The target is a MoaF-related domain-containing protein from Bacillus.

Target sequence: MQTFIGRKVKVSYENGLVFQVNYLSETKLRWEALEGPKKGQAGEETITSMEVRPGIYFLNWVEEDGLTISQILNLHEMKLNTFMTFDQGEGRQSLFETAIVEDLSAK

Starting antibody Fv, numbered sequentially along each chain: VH: QVQLVQSGAEVKKPGASVKVSCKAFGYTFTGHSMHWVRQAPGQGLEWVGWIYARSGITRYAQKFQGRVTMTRDTSISTAYMELSRLRSDDTAVYYCARDNPSGFLPGLDYWGQGTMVTVSS VL: DIQMTQSPSSVSASVGDRVTIACQASQSVKDWLNWYQQRPGKAPQLLIYKASLLGSGVPSRFSGSGSGTDFTLTINSLQPEDFATYYCQQTLSATNTFGGGTKLEIK

Predicted complex (target, then binder):
């Protein structure tokens, strides 16, 4: 069992986006936008996960619109690094974003 | 293939209400928010608000708070904007525009053809 | 709401010219800034998102730059189809705002 499973976290990106994320299982997460242009919107994603080493997880999924997401969740530093790719007709492009993680589970 | 088709032009008197529709084609309606943007004759774009199609949650520009109501009917992939207590300065073209589904890449990527609303005595 | 100010309100230029258009936010919007092109009698079209990423089908003569409060749209080697009105839009907050527009006219 991976240690990120069952956690509810607040993810605060340097770009100003804030999400609440529930890691429901090794293959499912739910997100809700708390701050940003999509505030109040929510979704559920089917993910692929891997433990890189204890406390560090590699999470991957594809969203309905074709956006691809790869993340490193570091529970030692409470940080999330997110790489995403997308194609809006001009070839595949990418962005890299960094976030601070706060565990909400035991509260 | 994404297309937004709006209802026809309206002529209203001051004090009335108007409801504009925007029917969506070619994408999963519930995955996106729909924005409403207006443009008075010879003027710039003015953001009115958005509705998230899945939940019906809305955000309105402060100027329109209390006079605008945005709704949707997910069974027919249609968004609505209703503006009440109309005044002559509400005369404008009202556009619906689909937001990019990504929270990381917001942008109004497809626009309806616009609906002219004229408010005159 | 975050106020967006565009300058100049209009500019006259010739085919082949290089044009720059400015957009200023009342507070930092980081890189959450889009540009739209509106040709006469048409709905607006997304030109640039995230300050510098080209929208689908947008020619490379268009470029965007800036972050924080000051942003620039540049058009290199103006073409006849580029005579239009250009709008910036901040997307940092859930309550969006547009700039007042810059009308680009043929000299």
């Amino acid at each position: 069992m991976q240690t990120f499973i069952g956690r509810k976290v607040k993810v605060s990106y340097e770009n100003g986006l804030v999400f609440q994320v529930n890691y429901l299982s090794e293959t499912k997460l739910r997100w809700e936008a708390l701050e940003g242009p999509k505030k109040g919107q929510a979704g559920e994603e089917t993910i692929t996960s891997m433990e890189v080493r204890p406390g560090i997880y590699f999470l991957n999924w594809v969203e309905e619109d074709g956006l691809t997401i790869s993340q490193i969740l570091n529970l030692h530093e409470m940080k999330l690094n997110t790489f995403m790719t997308f194609d809006q007709g001009e070839g595949r492009q990418s962005l890299f974003e960094t976030a601070i993680v706060e565990d909400l589970s035991a509260k | 293939q994404v297309q937004l088709v709006q209802s026809g032009a309206e002529v209203k008197k001051p004090g009335a209400s108007v409801k504009v529709s925007c029917k969506a084609f070619g994408y999963t309606f519930t995955g996106h928010s729909m924005h409403w943007v207006r443009q008075a004759p010879g003027q710039g774009l003015e953001w009115v608000g958005w509705i998230y199609a899945r939940s019906g949650i809305t955000r309105y520009a402060q100027k329109f708070q209390g006079r605008v109501t945005m709704t949707r009917d997910t069974s027919i992939s249609t968004a609505y904007m209703e503006l009440s207590r109309l005044r002559s300065d509400d005369t404008a073209v009202y556009y619906c525009a689909r937001d990019n589904p990504s929270g990381f890449l917001p942008g109004l990527d497809y626009w309806g053809q616009g609906t002219m609303v004229t408010v005159s005595s | 709401d975050i106020q967006m100010t565009q300058s100049p309100s209009s500019v006259s230029a010739s085919v082949g010219d290089r044009v720059t258009i400015a957009c200023q936010a009342s507070q930092s919007v980081k890189d959450w800034l889009n540009w739209y092109q509106q040709r006469p009698g048409k709905a607006p079209q997304l030109l640039i998102y995230k300050a510098s990423l080209l929208g689908s089908g947008v020619p490379s003569r268009f470029s965007g730059s800036g972050s924080g409060t000051d942003f620039t749209l540049t058009i290199n080697s103006l073409q006849p189809e580029d005579f239009a009105t250009y709008y910036c839009q901040q997307t940092l907050s859930a309550t969006n705002t547009f700039g007042g527009g810059t009308k680009l006219e043929i000299k």

Every structure and binding outcome below came from computation, not from experiment.

## Trial 1

VH T28K/I57M/L105S scored about level with the starting design and was not kept. VH K28 still lay against target E64 but lacked the threonine's hydrogen bond, and VH S105 gave up the leucine's packing on target F86 and L95. Meanwhile, VH M57 settled onto target G40, which the isoleucine had only grazed. Gains and losses may have cancelled.

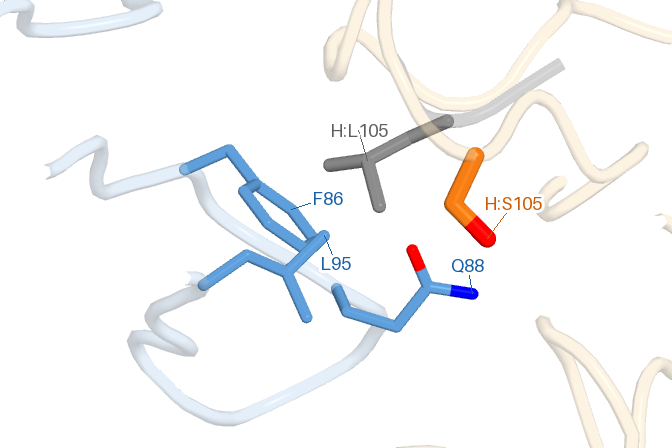
VH L105S with target F86, Q88 and L95, showing the old side chain in gray, the new one in orange and target residues in blue. Each close-up shows one of several predicted models, with close polar atoms joined by dashes; the discussion ignores those that don't recur across predictions.

## Trial 2

With VH R54K/N100L/S102R, predicted affinity was essentially unchanged, so the starting design stayed. VH K54 formed a salt bridge with target E64. VH R102, far longer than serine, reached target W31 and paired with E63. VH L100 kept the hydrogen bond to target K38, which ran through the binder's backbone, though VH P101 lost its own. The contacts did not explain why the new charge pairs brought no net benefit.

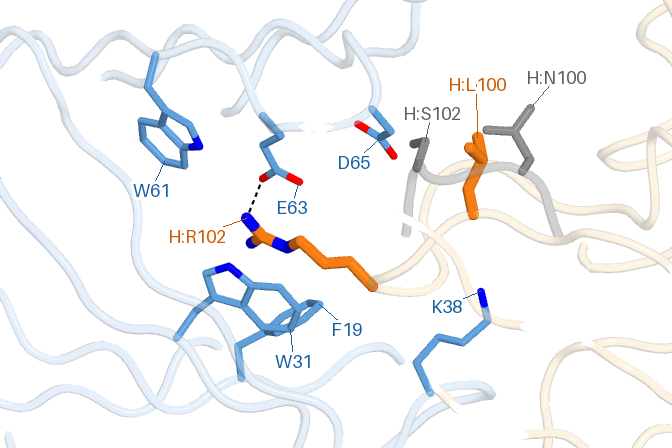
VH N100L/S102R near target W31, K38 and E63, with the old binder laid onto the new pose.

## Trial 3

VH R54M/D99Y with VL K30L scored below the starting design. No reliable pose emerged, so only the old contacts could be read, and all were faint: VH R54 near target A42 and E64, VH D99 near K38, and VL K30 near E14, N15 and G16. Each mutation removed a charge close to an opposite one on the target, which may have mattered even without firm contact.

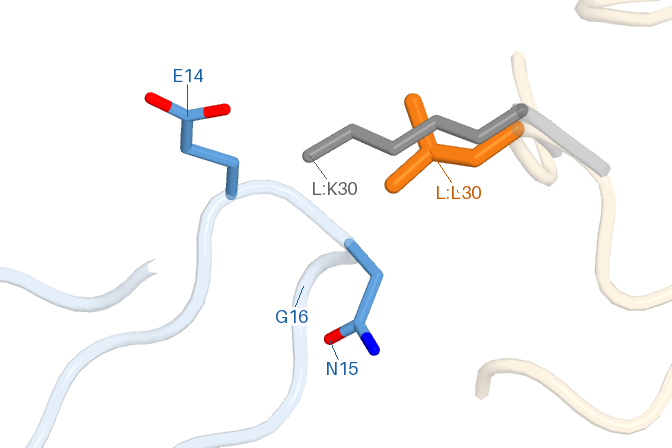
VL K30L beside target E14, N15 and G16.

## Trial 4

VH Y52R alone was predicted to bind far more weakly than the starting design. The tyrosine had rested on target Q41 and hydrogen-bonded to the backbone of A42. The variant could not be placed with confidence, suggesting that a flexible, charged chain was a poor substitute for the flat ring.

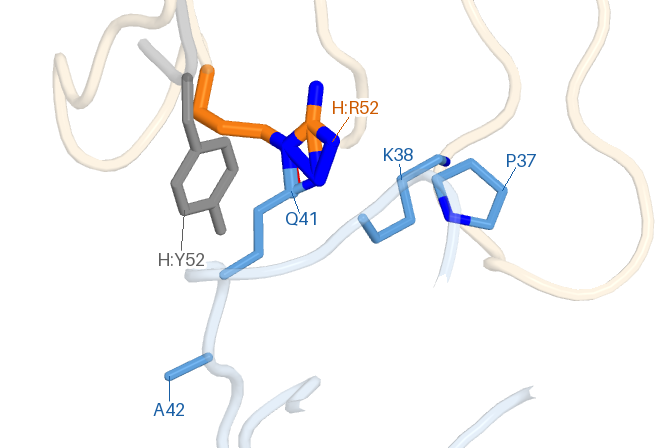
VH Y52R with target P37, K38, Q41 and A42.

## Trial 5

VH R54K, now on its own, scored above the starting design and became the best design so far. The arginine had brushed target A42 and E64, and the lysine only brushed A42 and G43, while VH P101 lost its backbone hydrogen bond to target K38. The swap kept the positive charge on a smaller end group, but no contact clearly accounted for the gain.

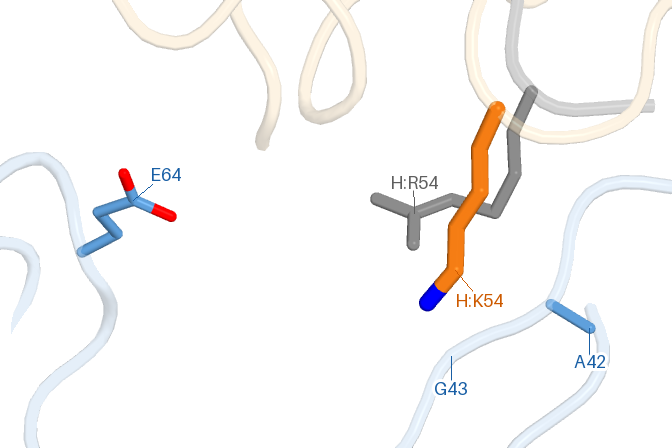
VH R54K near target A42, G43 and E64.

## Trial 6

Adding VH Y52N to the best design so far decreased predicted affinity. Asparagine stayed against target Q41 and hydrogen-bonded to it, but no longer bonded to the A42 backbone. New hydrogen bonds from VH T30 to target E64 and from VL Y49 to target Q93 did not compensate. The tyrosine's broad surface or reach was probably worth more than these polar contacts.

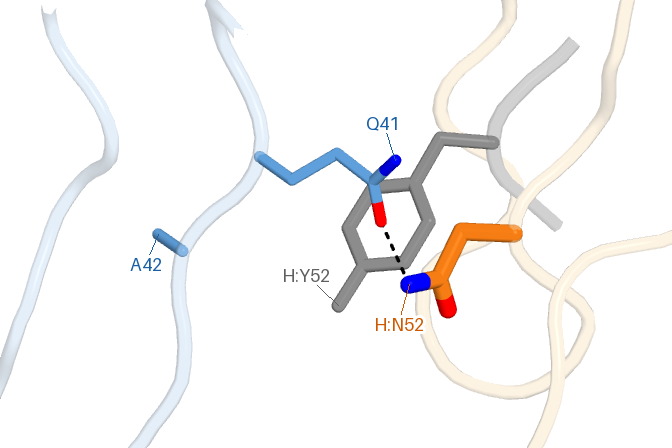
VH Y52N beside target Q41 and A42.

## Trial 7

VH Y52N/G103K/F104Y was inferior by the score to the best design so far. VH N52 hydrogen-bonded to target Q41 without the tyrosine's packing. Where glycine had offered almost nothing, VH K103 lay along target F19 and W31 and formed salt bridges with E45 and E63. VH Y104 kept target Y13, L17 and M84, trading F19 and E97 for L67 and I69. Since VH Y52N had been harmful alone, the other mutations could not be judged from this result.

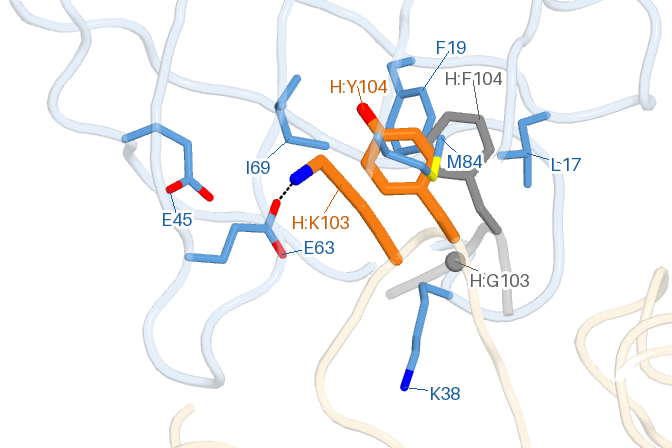
VH G103K/F104Y among target L17, F19, E45, E63, I69 and M84.

## Trial 8

VH T28I/L105K with VL G55A scored far below the best design so far. VH I28 lost the hydroxyl that had bonded to target E64 and sat against D65 instead. VH K105 left target F86 and L95, a nonpolar patch probably ill suited to a charge, and VL A55 lost a faint contact with target Q88. The whole pose shifted, breaking hydrogen bonds to the target backbone at N15, K39 and A42. No single mutation could be blamed.

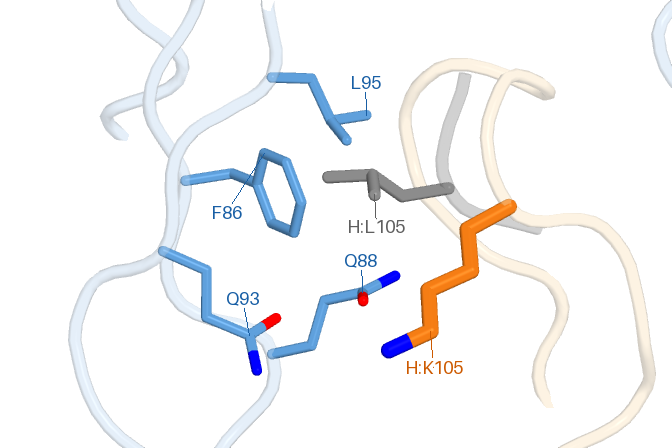
VH L105K with target F86, Q88, Q93 and L95.

## Trial 9

Predicted affinity decreased sharply when VH S33Y was added to the best design so far. The serine had hydrogen-bonded to target Q41, and the variant gave no dependable pose. A plausible reading is that there was room here for a small polar group but not for an aromatic ring.

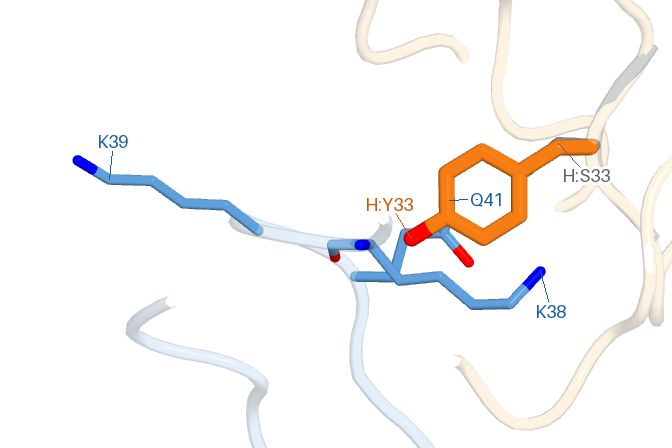
VH S33Y near target K38, K39 and Q41, with the variant laid onto the earlier design's pose.

## Trial 10

VH I57H/N100L with VL A94S was predicted to bind more weakly than the best design so far. VH H57 only skimmed target G40 and Q41, VH L100 retained its backbone bond to K38, and VL S94 closed in on P37. Target K38 gained packing from VH W50 and backbone hydrogen bonds from VH P101 and S102, but lost its salt bridge with VH D99. That loss may have contributed, though the cause remained unclear.

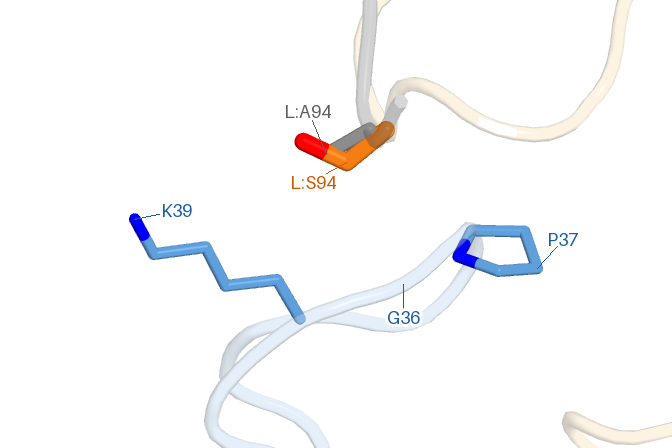
VL A94S beside target G36, P37 and K39.

## Trial 11

VH Y52S/L105F with VL A94N was far inferior by the score to the best design so far, and its binding mode was uncertain. The mutations removed the VH Y52 ring from target Q41, enlarged the side chain facing target F86 and L95, and put an amide near target P37. Earlier single mutations made VH position 52 a natural suspect, without clearing the other sites.

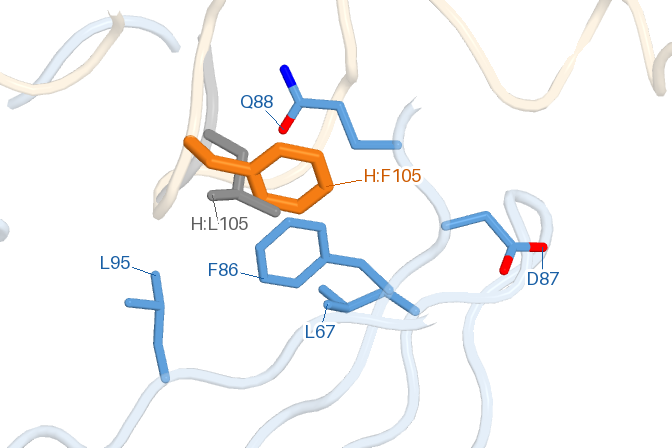
VH L105F with target L67, F86, Q88 and L95.

## Trial 12

The combination of VH T28I/L105G and VL L92H scored far below the best design so far. No trustworthy complex was modelled. Isoleucine could not reproduce the VH T28 hydrogen bond to target E64, and glycine left no side chain for target F86 and L95, perhaps also loosening CDR-H3. VL L92 had only grazed target G36 and P37, so the histidine's part was hard to infer.

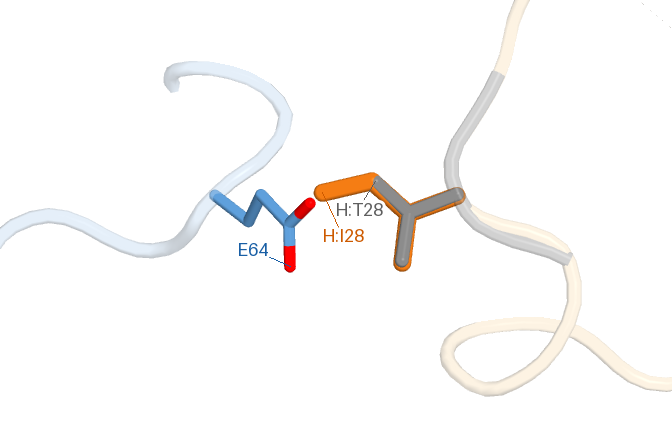
VH T28I near target E64, with the variant laid onto the earlier design's pose.

## Trial 13

VH G31T/I57L/G103K increased predicted affinity over the best design so far and was carried forward with VH R54K. VH T31 reached target E64, where glycine had made no stable contact, and VH L57 turned a glancing contact into packing on target G40 and Q41. VH K103 again ran along target F19 and W31 to pair with E45 and E63. Lysine seemed well matched to that site, offering a hydrocarbon stem to the rings and a charged tip to the acids, but it was never tested alone. The gain came even though VH Y52 lost its bond to target A42.

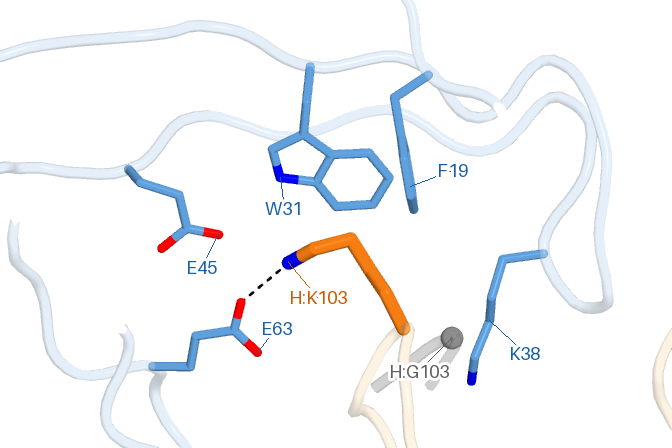
VH G103K among target F19, W31, K38, E45 and E63.

## Trial 14

VL S56R scored about the same as the best design so far and was not retained. Like serine, arginine hovered near target Q88, G89 and E90, and elsewhere VL L92 slipped off target G16. Placing a positive charge near target E90 did not produce a salt bridge.

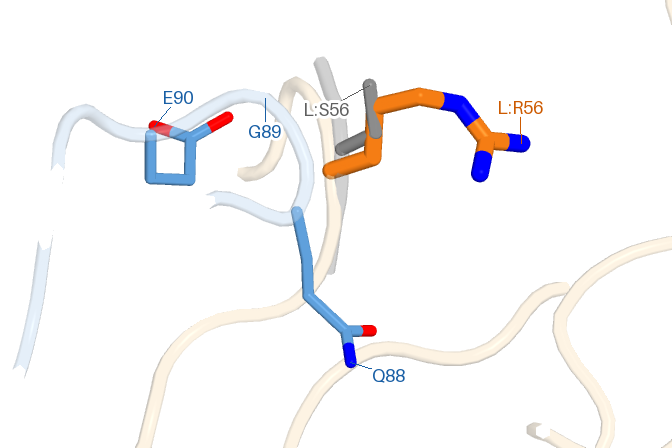
VL S56R beside target Q88, G89 and E90.

## Trial 15

VH F104Y, this time alone, was predicted to bind more tightly than the best design so far and was kept. The ring remained on target L17, I69 and M84, exchanging Y13 for F19 and L67. VH L105 also reached target L67, and the backbones of VH P101 and S102 bonded to target K38 as the VH D99 salt bridge disappeared. The added hydroxyl showed no hydrogen bond to the target, so the benefit may have come from a better-seated CDR-H3.

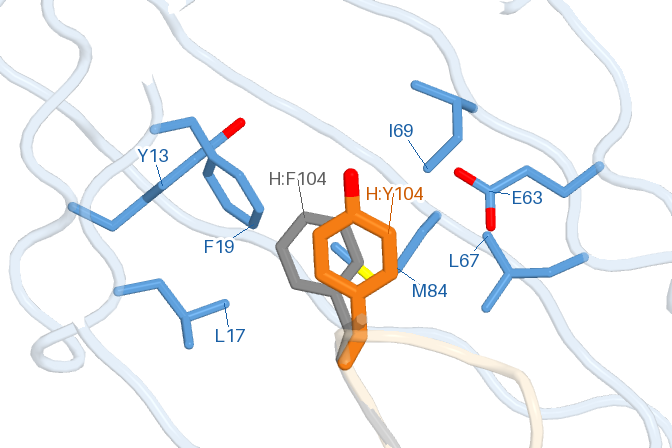
VH F104Y among target Y13, L17, F19, L67, I69 and M84.

## Trial 16

With VH P101F/S102R and VL W32N, predicted affinity decreased steeply from the best design so far. Both VH positions kept their backbone bonds to target K38, and VH F101 lay on target D65 as proline had. VL N32 preserved the hydrogen bond to the target N15 backbone but lost the tryptophan's packing on L17 and P37. Hydrogen bonds to target Q41 and Q88 also went, while others formed to Y13 and A42. Losing the large indole or the proline's rigidity could have been responsible.

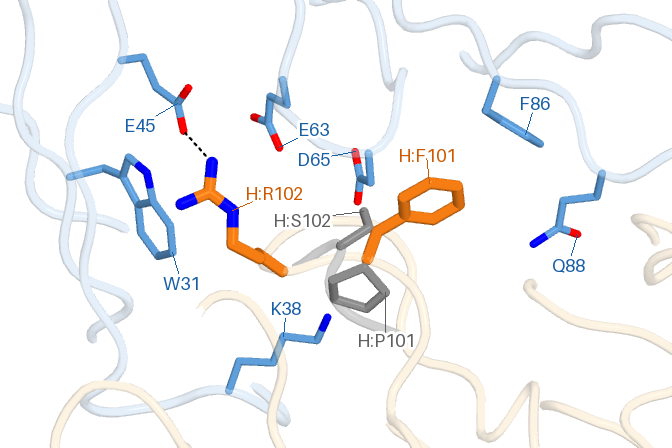
VH P101F/S102R with target W31, K38, E63, D65 and F86.

## Trial 17

VH Y52H/S102T with VL S56G scored far below the best design so far. VH H52 still rested on target Q41, and VL G56 stayed peripheral. VH T102 lost the backbone bond to target K38, as did VH P101, and VH K103 lost its salt bridge to target E45, although VH D99 regained K38. The branched threonine may have distorted CDR-H3, but replacing the sensitive VH Y52 was an equally plausible cause.

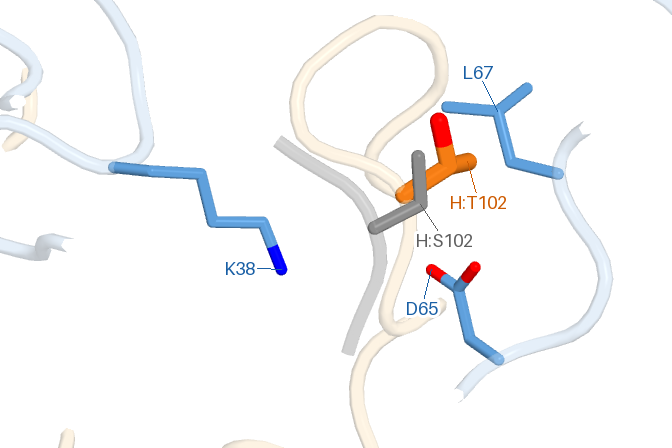
VH S102T near target K38, D65 and L67.

## Trial 18

VH S33D/P106S with VL K30Y was superior by the score to the best design so far and was adopted. VH D33 kept the serine's hydrogen bond to target Q41 and added a salt bridge to K38, a likely advantage of a compact acid here. Target K38 also paired with VH D99 again, while losing its backbone bonds to VH P101 and S102. VH S106 stayed on target P37, and VL Y30 lay across target E14, N15 and G16, giving up the lysine's bond to the E14 backbone. The individual contributions were not separated.

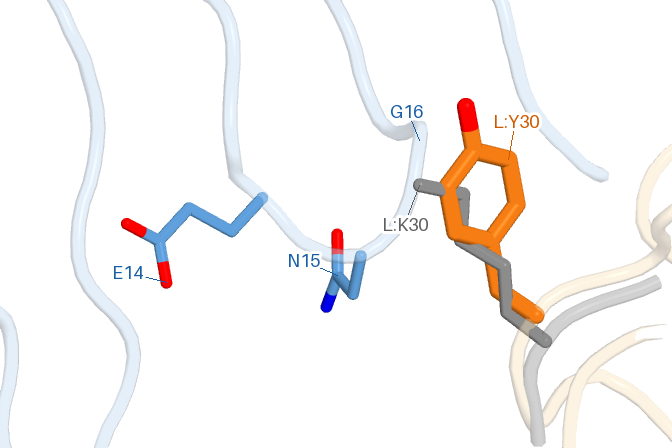
VL K30Y beside target E14, N15 and G16.

## The final design and what the target wanted

The best design overall came from trial 18 and scored far above the start, with a confidently predicted interface. It carried VH G31T/S33D/R54K/I57L/G103K/F104Y/P106S and VL K30Y.

Final sequence: VH: QVQLVQSGAEVKKPGASVKVSCKAFGYTFTTHDMHWVRQAPGQGLEWVGWIYAKSGLTRYAQKFQGRVTMTRDTSISTAYMELSRLRSDDTAVYYCARDNPSKYLSGLDYWGQGTMVTVSS VL: DIQMTQSPSSVSASVGDRVTIACQASQSVYDWLNWYQQRPGKAPQLLIYKASLLGSGVPSRFSGSGSGTDFTLTINSLQPEDFATYYCQQTLSATNTFGGGTKLEIK

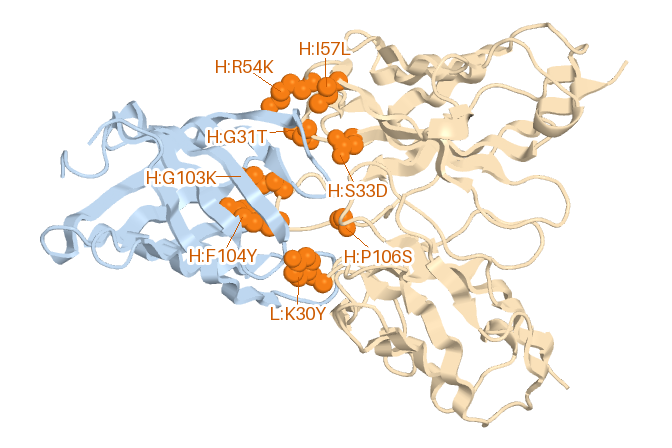
The whole final complex, with the target in pale blue, the binder in pale orange and side chains that differ from the start as orange spheres.

The predictions favored a CDR-H3 that matched both the nonpolar and the charged parts of the site. Tyrosine at VH 104 covered target Y13, F19, I69 and M84, lysine at VH 103 passed over target F19 and W31 to reach E45 and E63, and leucine at VH 105 met target F86. Aspartates at VH 33 and 99 paired with target K38.

Around that core, they favored aromatic side chains: VH Y52 on target Q41, VL W32 on target L17 and P37, and VL Y30 along target E14 to G16. VH T31 and K54 engaged target E64, and VH L57 covered target G40 and Q41. Only VH R54K and F104Y improved the prediction as single mutations, so the other retained changes were supported only in groups.

The clearest things to avoid were replacing VH Y52 and putting a bulky ring at VH 33. Changes at VH 28 and 105 were tolerated in one combination but otherwise accompanied large predicted losses, as did the joint replacement of VH P101, VH S102 and VL W32. Overall, the predictions favored preserving the aromatic packing and adding complementary charges where they could reach a partner.